Side-chain preferences of a minibinder against a bacterial DNA repair methyltransferase

Target, a bacterial methylated-DNA--[protein]-cysteine S-methyltransferase, possibly a single domain: MKKYPPFYQKAWKACMTIPPGQTRSYKWLAARAGNPKAARAAAIAMKNNPFAPLVPCHRVIRSDGSLGGYSGPGGIKRKMRLLRKESQRKKSNQ

Starting minibinder, 66 residues: PPPSMSRAELKRAQIEAYDRRLRRAIADGEDAVETIDEIMEEAQGFDDDELDAVPDMIFEVIMEFQ

A model of the two together, with the target as the first chain:
């Protein structure tokens, strides 16, 4: 039995479906994970993601397009760097 | 492209190939993030109803190598 809540596991799996160079909202992630009203829980799941960057939580942002106040030390700046780098790869990928 | 395989059998074989590819990358100390992104990109073109099977496989592999 895994020690992670089922909702966290569903959120992490949904997060893996986000392609590099794209982003999704926490609201989208919560709906994909089976509870569309749980955007805050989805944000907490991303904050507690022990598999970053394999589970690419940096690709999840707030609905208004802001990165949100979520991050550990250096997290927002690193999140921006990763998204910028992946946006360049996305152009070559199409 | 085997002529005798069903669509379901082809999908399972492709998922097994992705599994081997990911495990090889991790075992060799390679950047698994790039491998995962490549697998997910390739899977987008194959099947809407089997898309969850690929993230499920990846997550299981990640959990085994933690």

The site combined a helical stretch of the target (Trp12, Lys13, Met16, Thr17) with largely hydrophobic loop residues (Tyr4, Pro20, Phe51, Pro53, Leu54). Helices 2 and 3 of the binder covered this surface, with salt bridges from binder Asp37 to target Arg59 and from binder Asp56 to target Lys13. All structures and binding outcomes described here were computed, and none came from an assay.

Each design was compared with the template, the best sequence up to that point, and its mutations were discarded unless stated otherwise. Mutated residues always belong to the binder, and the residues they touch belong to the target.

1. The first design carried p.Ile36Gln + p.Phe59Leu. Ile36 in helix 2 had rested on Leu54, and Phe59 in helix 3 on Gln9, Trp12, Lys13, Met16 and Phe51. Predicted binding was essentially unchanged. Gln36 formed a hydrogen bond to the Leu54 backbone, while Leu59 kept every partner except Trp12, suggesting that a smaller hydrophobic side chain could stand in for the ring.

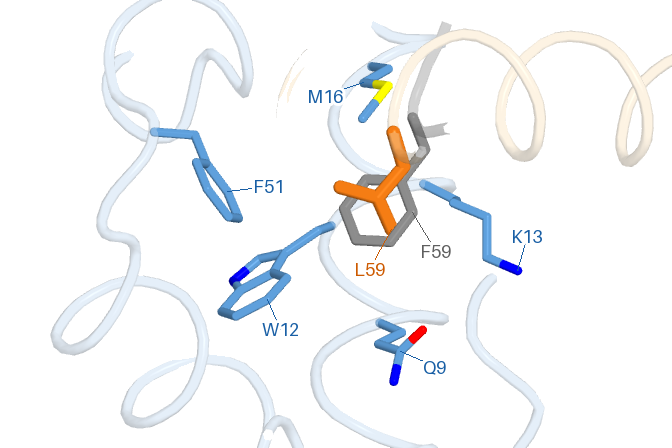
The p.Phe59Leu mutation is shown with the old side chain in gray, the new one in orange, and target Gln9, Trp12, Lys13, Met16 and Phe51 in blue. These views use one predicted model apiece and draw its polar contacts as dashes; the text follows the consensus of the predictions, so the two can differ.

2. In helix 3, p.Asp56Gln + p.Ile58Pro + p.Ile62Arg replaced, respectively, a salt bridge to Lys13, a contact with Met16, and packing against Phe51 and Leu54. The design was predicted to bind far worse and could not be placed reliably on the target. Proline may have disrupted the helix, and arginine brought charge to a nonpolar patch, although neither effect was separated from the loss of the acid.

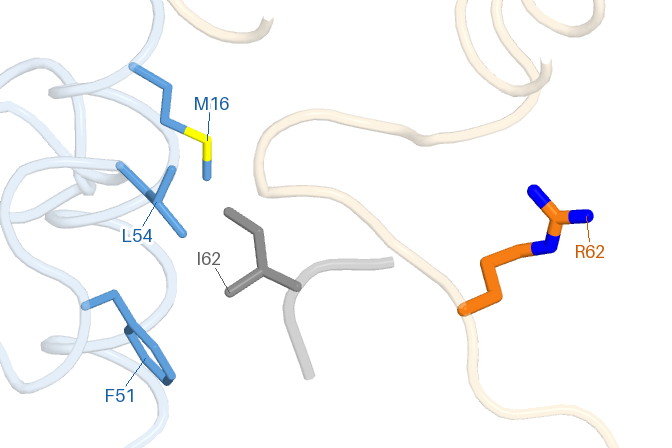
The p.Ile62Arg mutation is overlaid on the template's pose beside target Met16, Phe51 and Leu54.

3. Also in helix 3, p.Asp52Glu + p.Ile62Ala lengthened an acid that had grazed Arg32 and shortened the residue lying against Phe51 and Leu54. This design underperformed in silico. Its binding mode was uncertain, but alanine was plausibly too short to cover the two hydrophobic side chains.

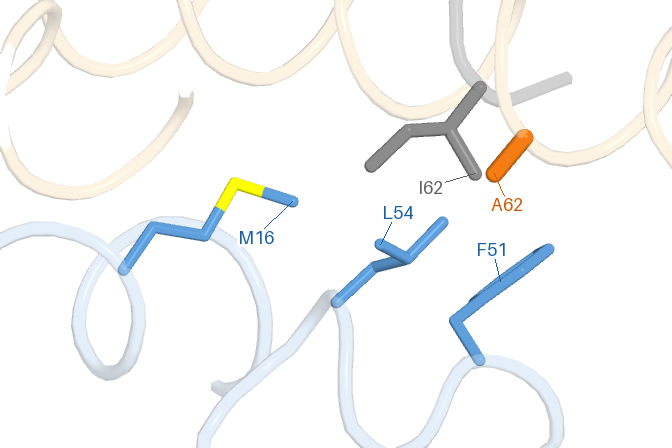
The p.Ile62Ala mutation is shown with target Met16, Phe51 and Leu54.

4. The next design combined p.Glu41Arg + p.Ile58Tyr + p.Met63Trp. Glu41 in helix 2 had scarcely reached Asn93, whereas in helix 3 Ile58 had touched Met16, and Met63 both Tyr4 and Phe51. Much weaker binding was predicted, with no dependable arrangement of the complex. The two aromatic rings may have been too bulky for helix 3 to settle against the target.

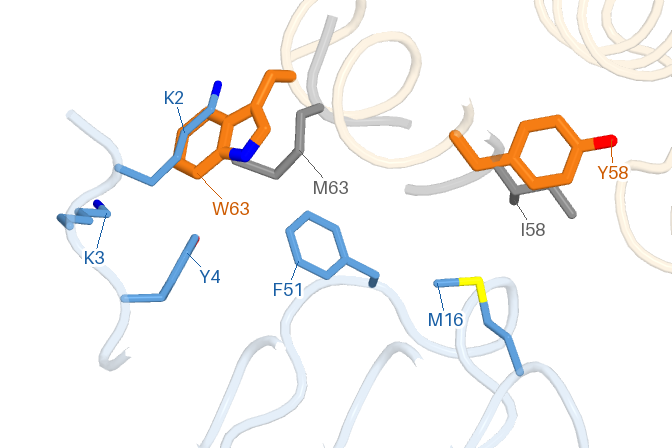
The mutations p.Ile58Tyr + p.Met63Trp are overlaid on the template's pose with target Lys2, Lys3, Tyr4, Met16 and Phe51.

5. With p.Glu41Gly + p.Asp56Glu, the side chain near Asn93 was removed and the acid paired with Lys13 was extended. The design matched the template in silico. Gly41 made no lasting contact and Glu56 preserved the salt bridge, probably because the flexible lysine could accommodate either length of acid.

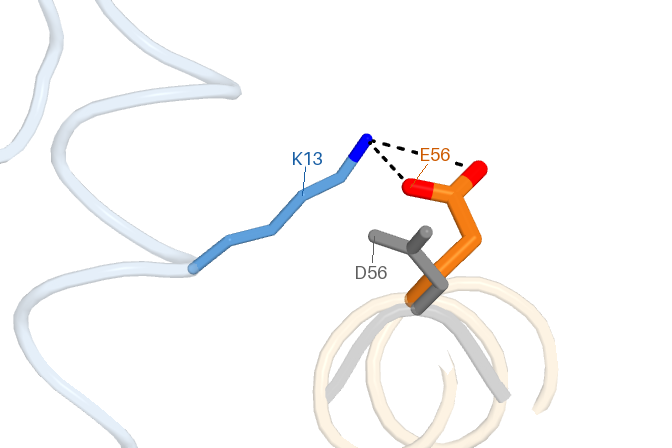
The p.Asp56Glu mutation is shown beside target Lys13.

6. The combination p.Asp37Ser + p.Leu51Phe + p.Phe59Lys involved both binding helices. Asp37 had touched Pro20 and paired with Arg59, though close to the like-charged Glu86. Leu51 had brushed Arg32, and Phe59 had occupied the patch around Trp12, Met16 and Phe51. The design underperformed severely in silico and yielded no trustworthy pose. Placing lysine on a hydrophobic surface beside target Lys13 was a likely cause, perhaps compounded by removal of the salt bridge.

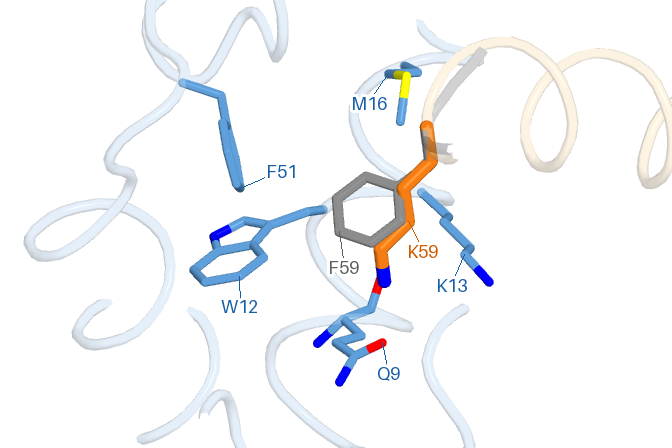
The p.Phe59Lys mutation is overlaid on the template's pose among target Gln9, Trp12, Lys13, Met16 and Phe51.

7. In p.Glu41Arg + p.Ile62Leu, the charge near Asn93 was reversed and the isoleucine against Phe51 and Leu54 was exchanged for its isomer. This design was predicted to bind far more tightly and became the template. Leu62 kept both partners, Arg41 had no persistent contact, and binder Gln66 gained packing against Lys2 and a hydrogen bond to Tyr4. Leucine branches farther from the backbone and favors helices, so it may have seated the end of helix 3 better, but the mutations were not tested singly.

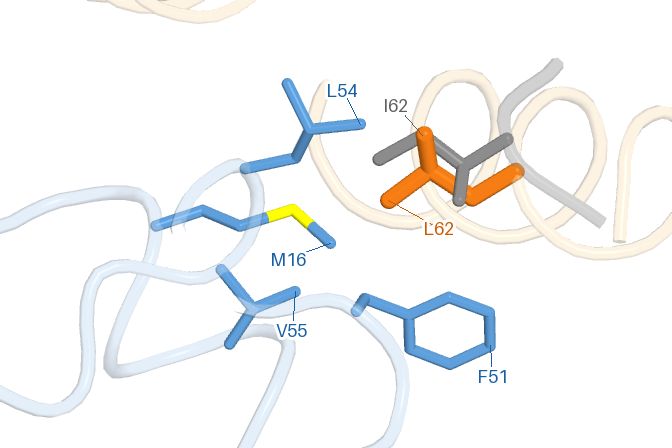
The p.Ile62Leu mutation is shown with target Met16, Phe51, Leu54 and Val55.

8. The mutations p.Val33Ala + p.Pro55Leu + p.Phe59Met followed. Val33 in helix 2 had touched Pro53 and Leu54, Pro55 in helix 3 only Lys13, and Phe59 the patch around Trp12 and Phe51. The design outperformed the template in silico, and all three mutations were carried forward. Ala33 retained its partners, Leu55 reached Met16 and Thr17 as well as Lys13, and Met59 lay against Trp12, Lys13, Met16 and Phe51. Binder Ala32 also gained contact with Leu54, and binder Asp52 a salt bridge to Lys13. The broader packing of Leu55 offered a plausible explanation, though its contribution was not isolated.

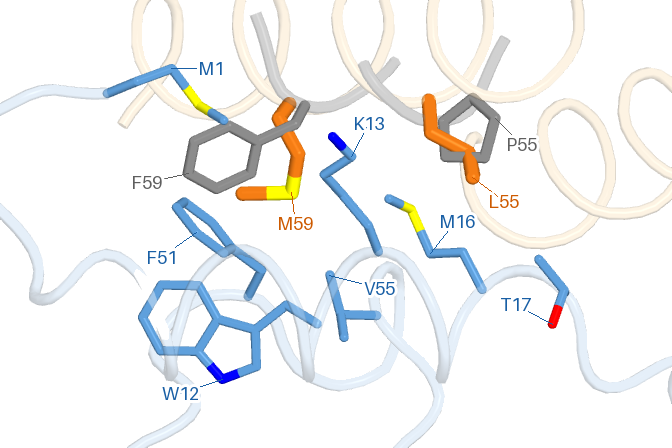
The mutations p.Pro55Leu + p.Phe59Met are shown with target Met1, Trp12, Lys13, Met16, Thr17, Phe51 and Val55.

9. Of the residues changed by p.Ser4His + p.Asp19Lys + p.Asp52Glu, only Asp52 had engaged the target, through Lys13. Ser4 lay in a loop and Asp19 in helix 1. No appreciable change in binding was predicted. His4 and Lys19 remained without stable partners and Glu52 kept the salt bridge, which made Ala62 the likelier cause of the loss in design 3.

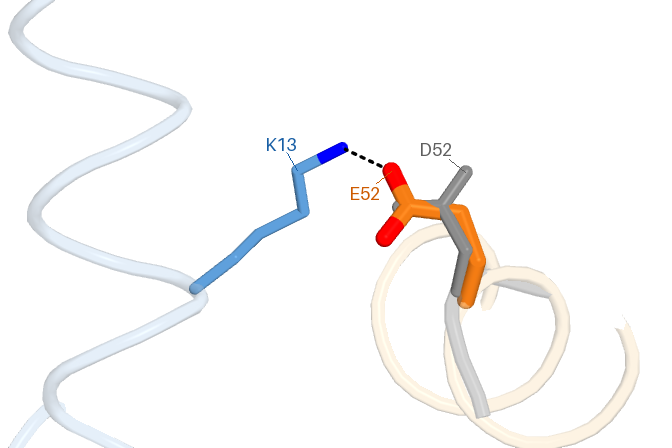
The p.Asp52Glu mutation is shown beside target Lys13.

10. The pair p.Ile36Arg + p.Asp52Trp replaced a contact with Leu54 and a salt bridge to Lys13. The design was predicted to bind about as well as the template. Arg36 lay along Met16, Leu54 and Pro56 and hydrogen-bonded to the backbone of Pro53 and Leu54, while Trp52 touched Lys13 and Arg32. Binder Asp37 and Asp48 gained salt bridges to Arg89 and Arg32, respectively. These additions may have been offset by the lost Lys13 bridge and by repulsion between Arg36 and target Arg59.

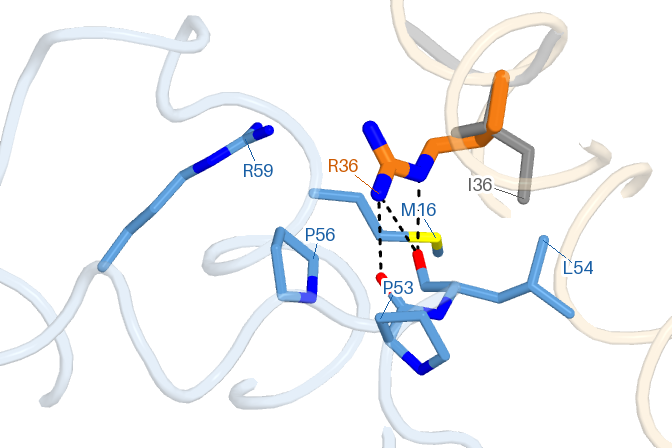
The p.Ile36Arg mutation is shown with target Met16, Pro53, Leu54, Pro56 and Arg59.

11. Aromatic rings were introduced by p.Ala32Trp + p.Met40Phe + p.Leu51Trp. In helix 2, Ala32 had touched Leu54 and Met40 had touched Thr17, while Leu51 in helix 3 had skimmed Thr17 and Arg32. Predicted binding was far worse. No reliable pose emerged to explain this, although the rings may have crowded the space between the proteins.

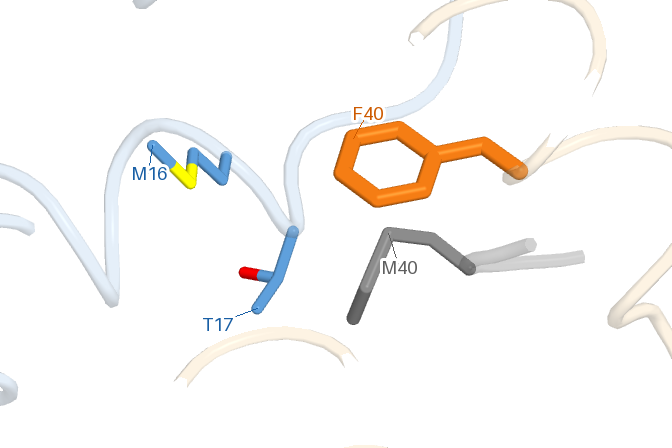
The p.Met40Phe mutation is shown with target Met16 and Thr17.

12. Three methionines were exchanged in p.Met40Glu + p.Met59Lys + p.Met63Phe. Met40 had contacted Thr17, Met59 the patch around Trp12 and Phe51, and Met63 both Met1 and Tyr4. The design was predicted to bind much more weakly, and its position on the target was unresolved. As in design 6, the cost of burying Lys59 was a reasonable suspect, with the other mutations possibly contributing.

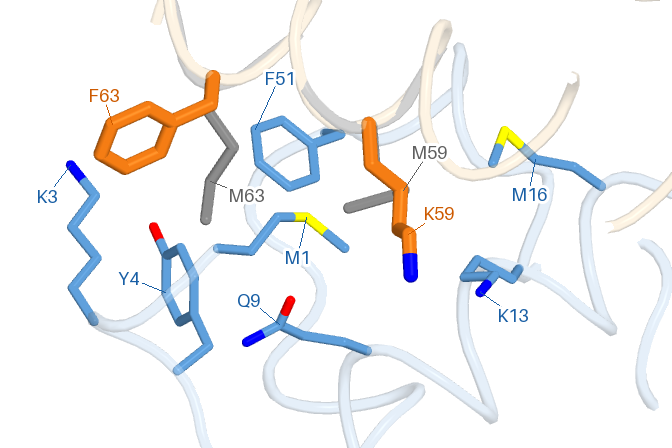
The mutations p.Met59Lys + p.Met63Phe are overlaid on the template's pose with target Met1, Lys3, Tyr4, Gln9, Lys13, Met16 and Phe51.

13. The mutations p.Met59Asp + p.Leu62Phe altered two residues that had shared Phe51, with Met59 also touching Trp12, Lys13 and Met16, and Leu62 touching Leu54. In silico, the design underperformed by a wide margin and gave no credible complex. Negative charge seemed no more suitable than positive at position 59, despite the nearby target Lys13, though the bulk of Phe62 could also have been responsible.

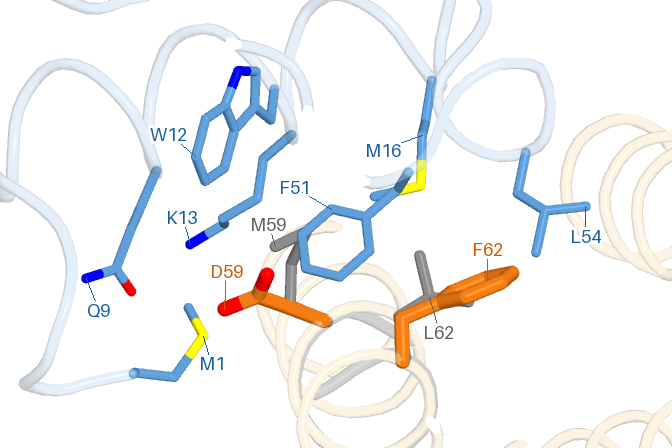
The mutations p.Met59Asp + p.Leu62Phe are overlaid on the template's pose with target Met1, Gln9, Trp12, Lys13, Met16, Phe51 and Leu54.

14. Before p.Ile36Tyr + p.Leu51His + p.Met59Tyr, Ile36 had rested on Leu54, Leu51 had lightly touched Thr17 and Arg32, and Met59 had covered the patch around Trp12 and Phe51. Far weaker binding was predicted, and contacts could not be assigned with confidence. Since phenylalanine had fitted at position 59, any penalty there may have come from burying the tyrosine hydroxyl, but the other two rings were also candidates.

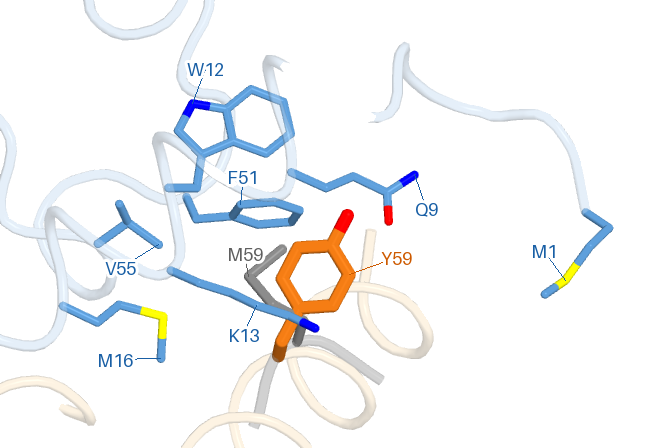
The p.Met59Tyr mutation is shown with target Met1, Gln9, Trp12, Lys13, Met16, Phe51 and Val55.

15. The pair p.Asp28Asn + p.Thr35Val changed residues in helices 1 and 2 that had no regular target partner. The design performed on a par with the template in silico. Neither new side chain engaged the target, consistent with similarly sized replacements outside the interface.

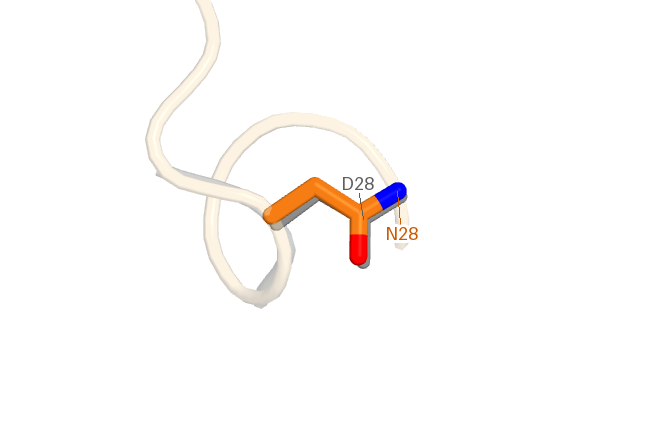
The p.Asp28Asn mutation is shown, with no target residue near enough to be drawn.

16. In p.Ser4Asn + p.Ala32Pro + p.Leu55Ala, the original Ser4 had lacked a partner, Ala32 had touched Leu54, and Leu55 had spanned Lys13, Met16 and Thr17. The design was predicted to bind much worse. Asn4 remained free and Pro32 still touched Leu54, but Ala55 reached only Lys13, and the binder shifted. Its Arg41 met Pro20 and its Asp48 met Arg32, while its Ala33, Asp52 and Met59 lost Leu54, Lys13 and Trp12, respectively. This suggested that Leu55 helped hold the binder in place, although proline could also have disturbed helix 2.

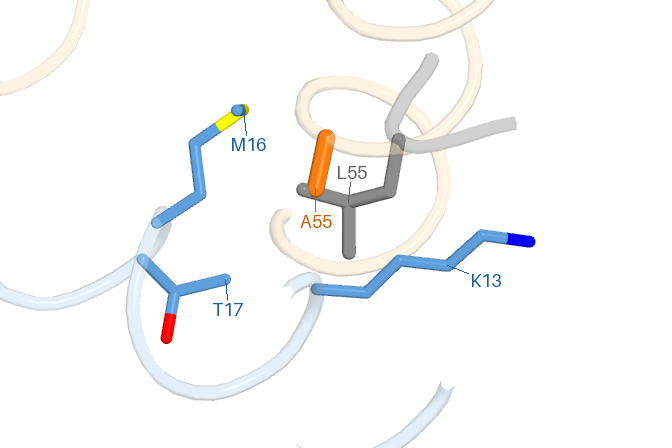
The p.Leu55Ala mutation is shown with target Lys13, Met16 and Thr17.

17. The combination p.Ala33Val + p.Ile36Phe + p.Leu51Tyr enlarged three side chains. Ala33 had contacted Pro53 and Leu54, Ile36 had contacted Leu54, and Leu51 had just reached Thr17 and Arg32. The design greatly underperformed in silico. Val33 kept both partners, Phe36 lay on Met16 instead of Leu54, and Tyr51 rested on Thr17, which binder Met40 no longer touched. The rings may have displaced better packing, but these contacts did not fully explain so large a loss.

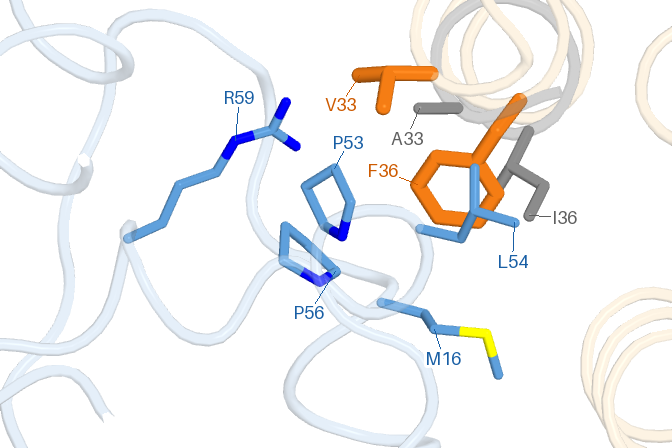
The mutations p.Ala33Val + p.Ile36Phe are shown with target Met16, Pro53, Leu54, Pro56 and Arg59.

18. With p.Pro1Asn + p.Ile36Gly, a terminal residue with no stable contact was replaced and a side chain resting on Leu54 was removed. Predicted binding stayed about level. Neither new residue held a contact, and binder Ala32 also lost Leu54, implying that this part of the helix 2 packing was dispensable.

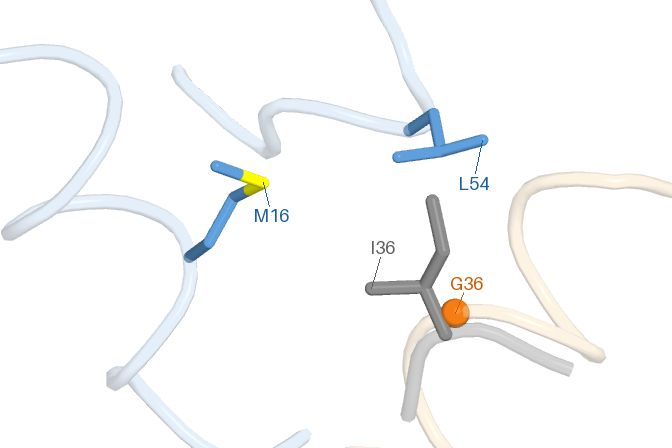
The p.Ile36Gly mutation is shown with target Met16 and Leu54.

The best sequence overall was design 8, which carried p.Val33Ala + p.Glu41Arg + p.Pro55Leu + p.Phe59Met + p.Ile62Leu. It was predicted to bind far better than the starting minibinder, and its interface was modelled with confidence.

Final minibinder: PPPSMSRAELKRAQIEAYDRRLRRAIADGEDAAETIDEIMREAQGFDDDELDAVLDMIMEVLMEFQ

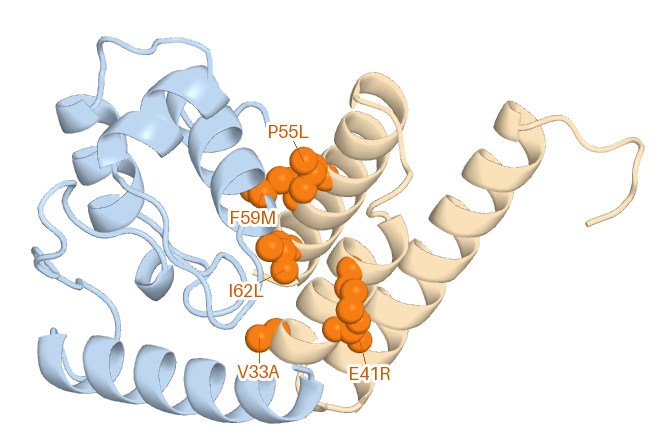
The final complex is shown with the target in pale blue, the binder in pale orange, and side chains that differ from the start as orange spheres.

Taken together, the predictions favored medium-sized hydrophobic side chains along binder helix 3: Leu55 across target Lys13, Met16 and Thr17, Met59 among Trp12, Lys13, Met16 and Phe51, and Leu62 against Phe51 and Leu54. Binder Ile58 and Met63 extended this surface, and Gln66 added a hydrogen bond to target Tyr4. In helix 2, Ala33 and Met40 provided further packing. Acids at binder positions 52 and 56 paired with target Lys13, with either aspartate or glutamate serving, and binder Asp37 paired with target Arg59.

The predictions disfavored designs with charge at binder position 59 or 62, alanine at 55 or 62, proline at 32 or 58, or added aromatic bulk around the interface, repeatedly so at 51. Position 36 accepted glutamine, arginine and glycine, whereas both designs with a ring there fared poorly. Because mutations always came in combination, these preferences remained inferences, but they pointed toward a close nonpolar fit at positions 55, 59 and 62, bordered by complementary charge.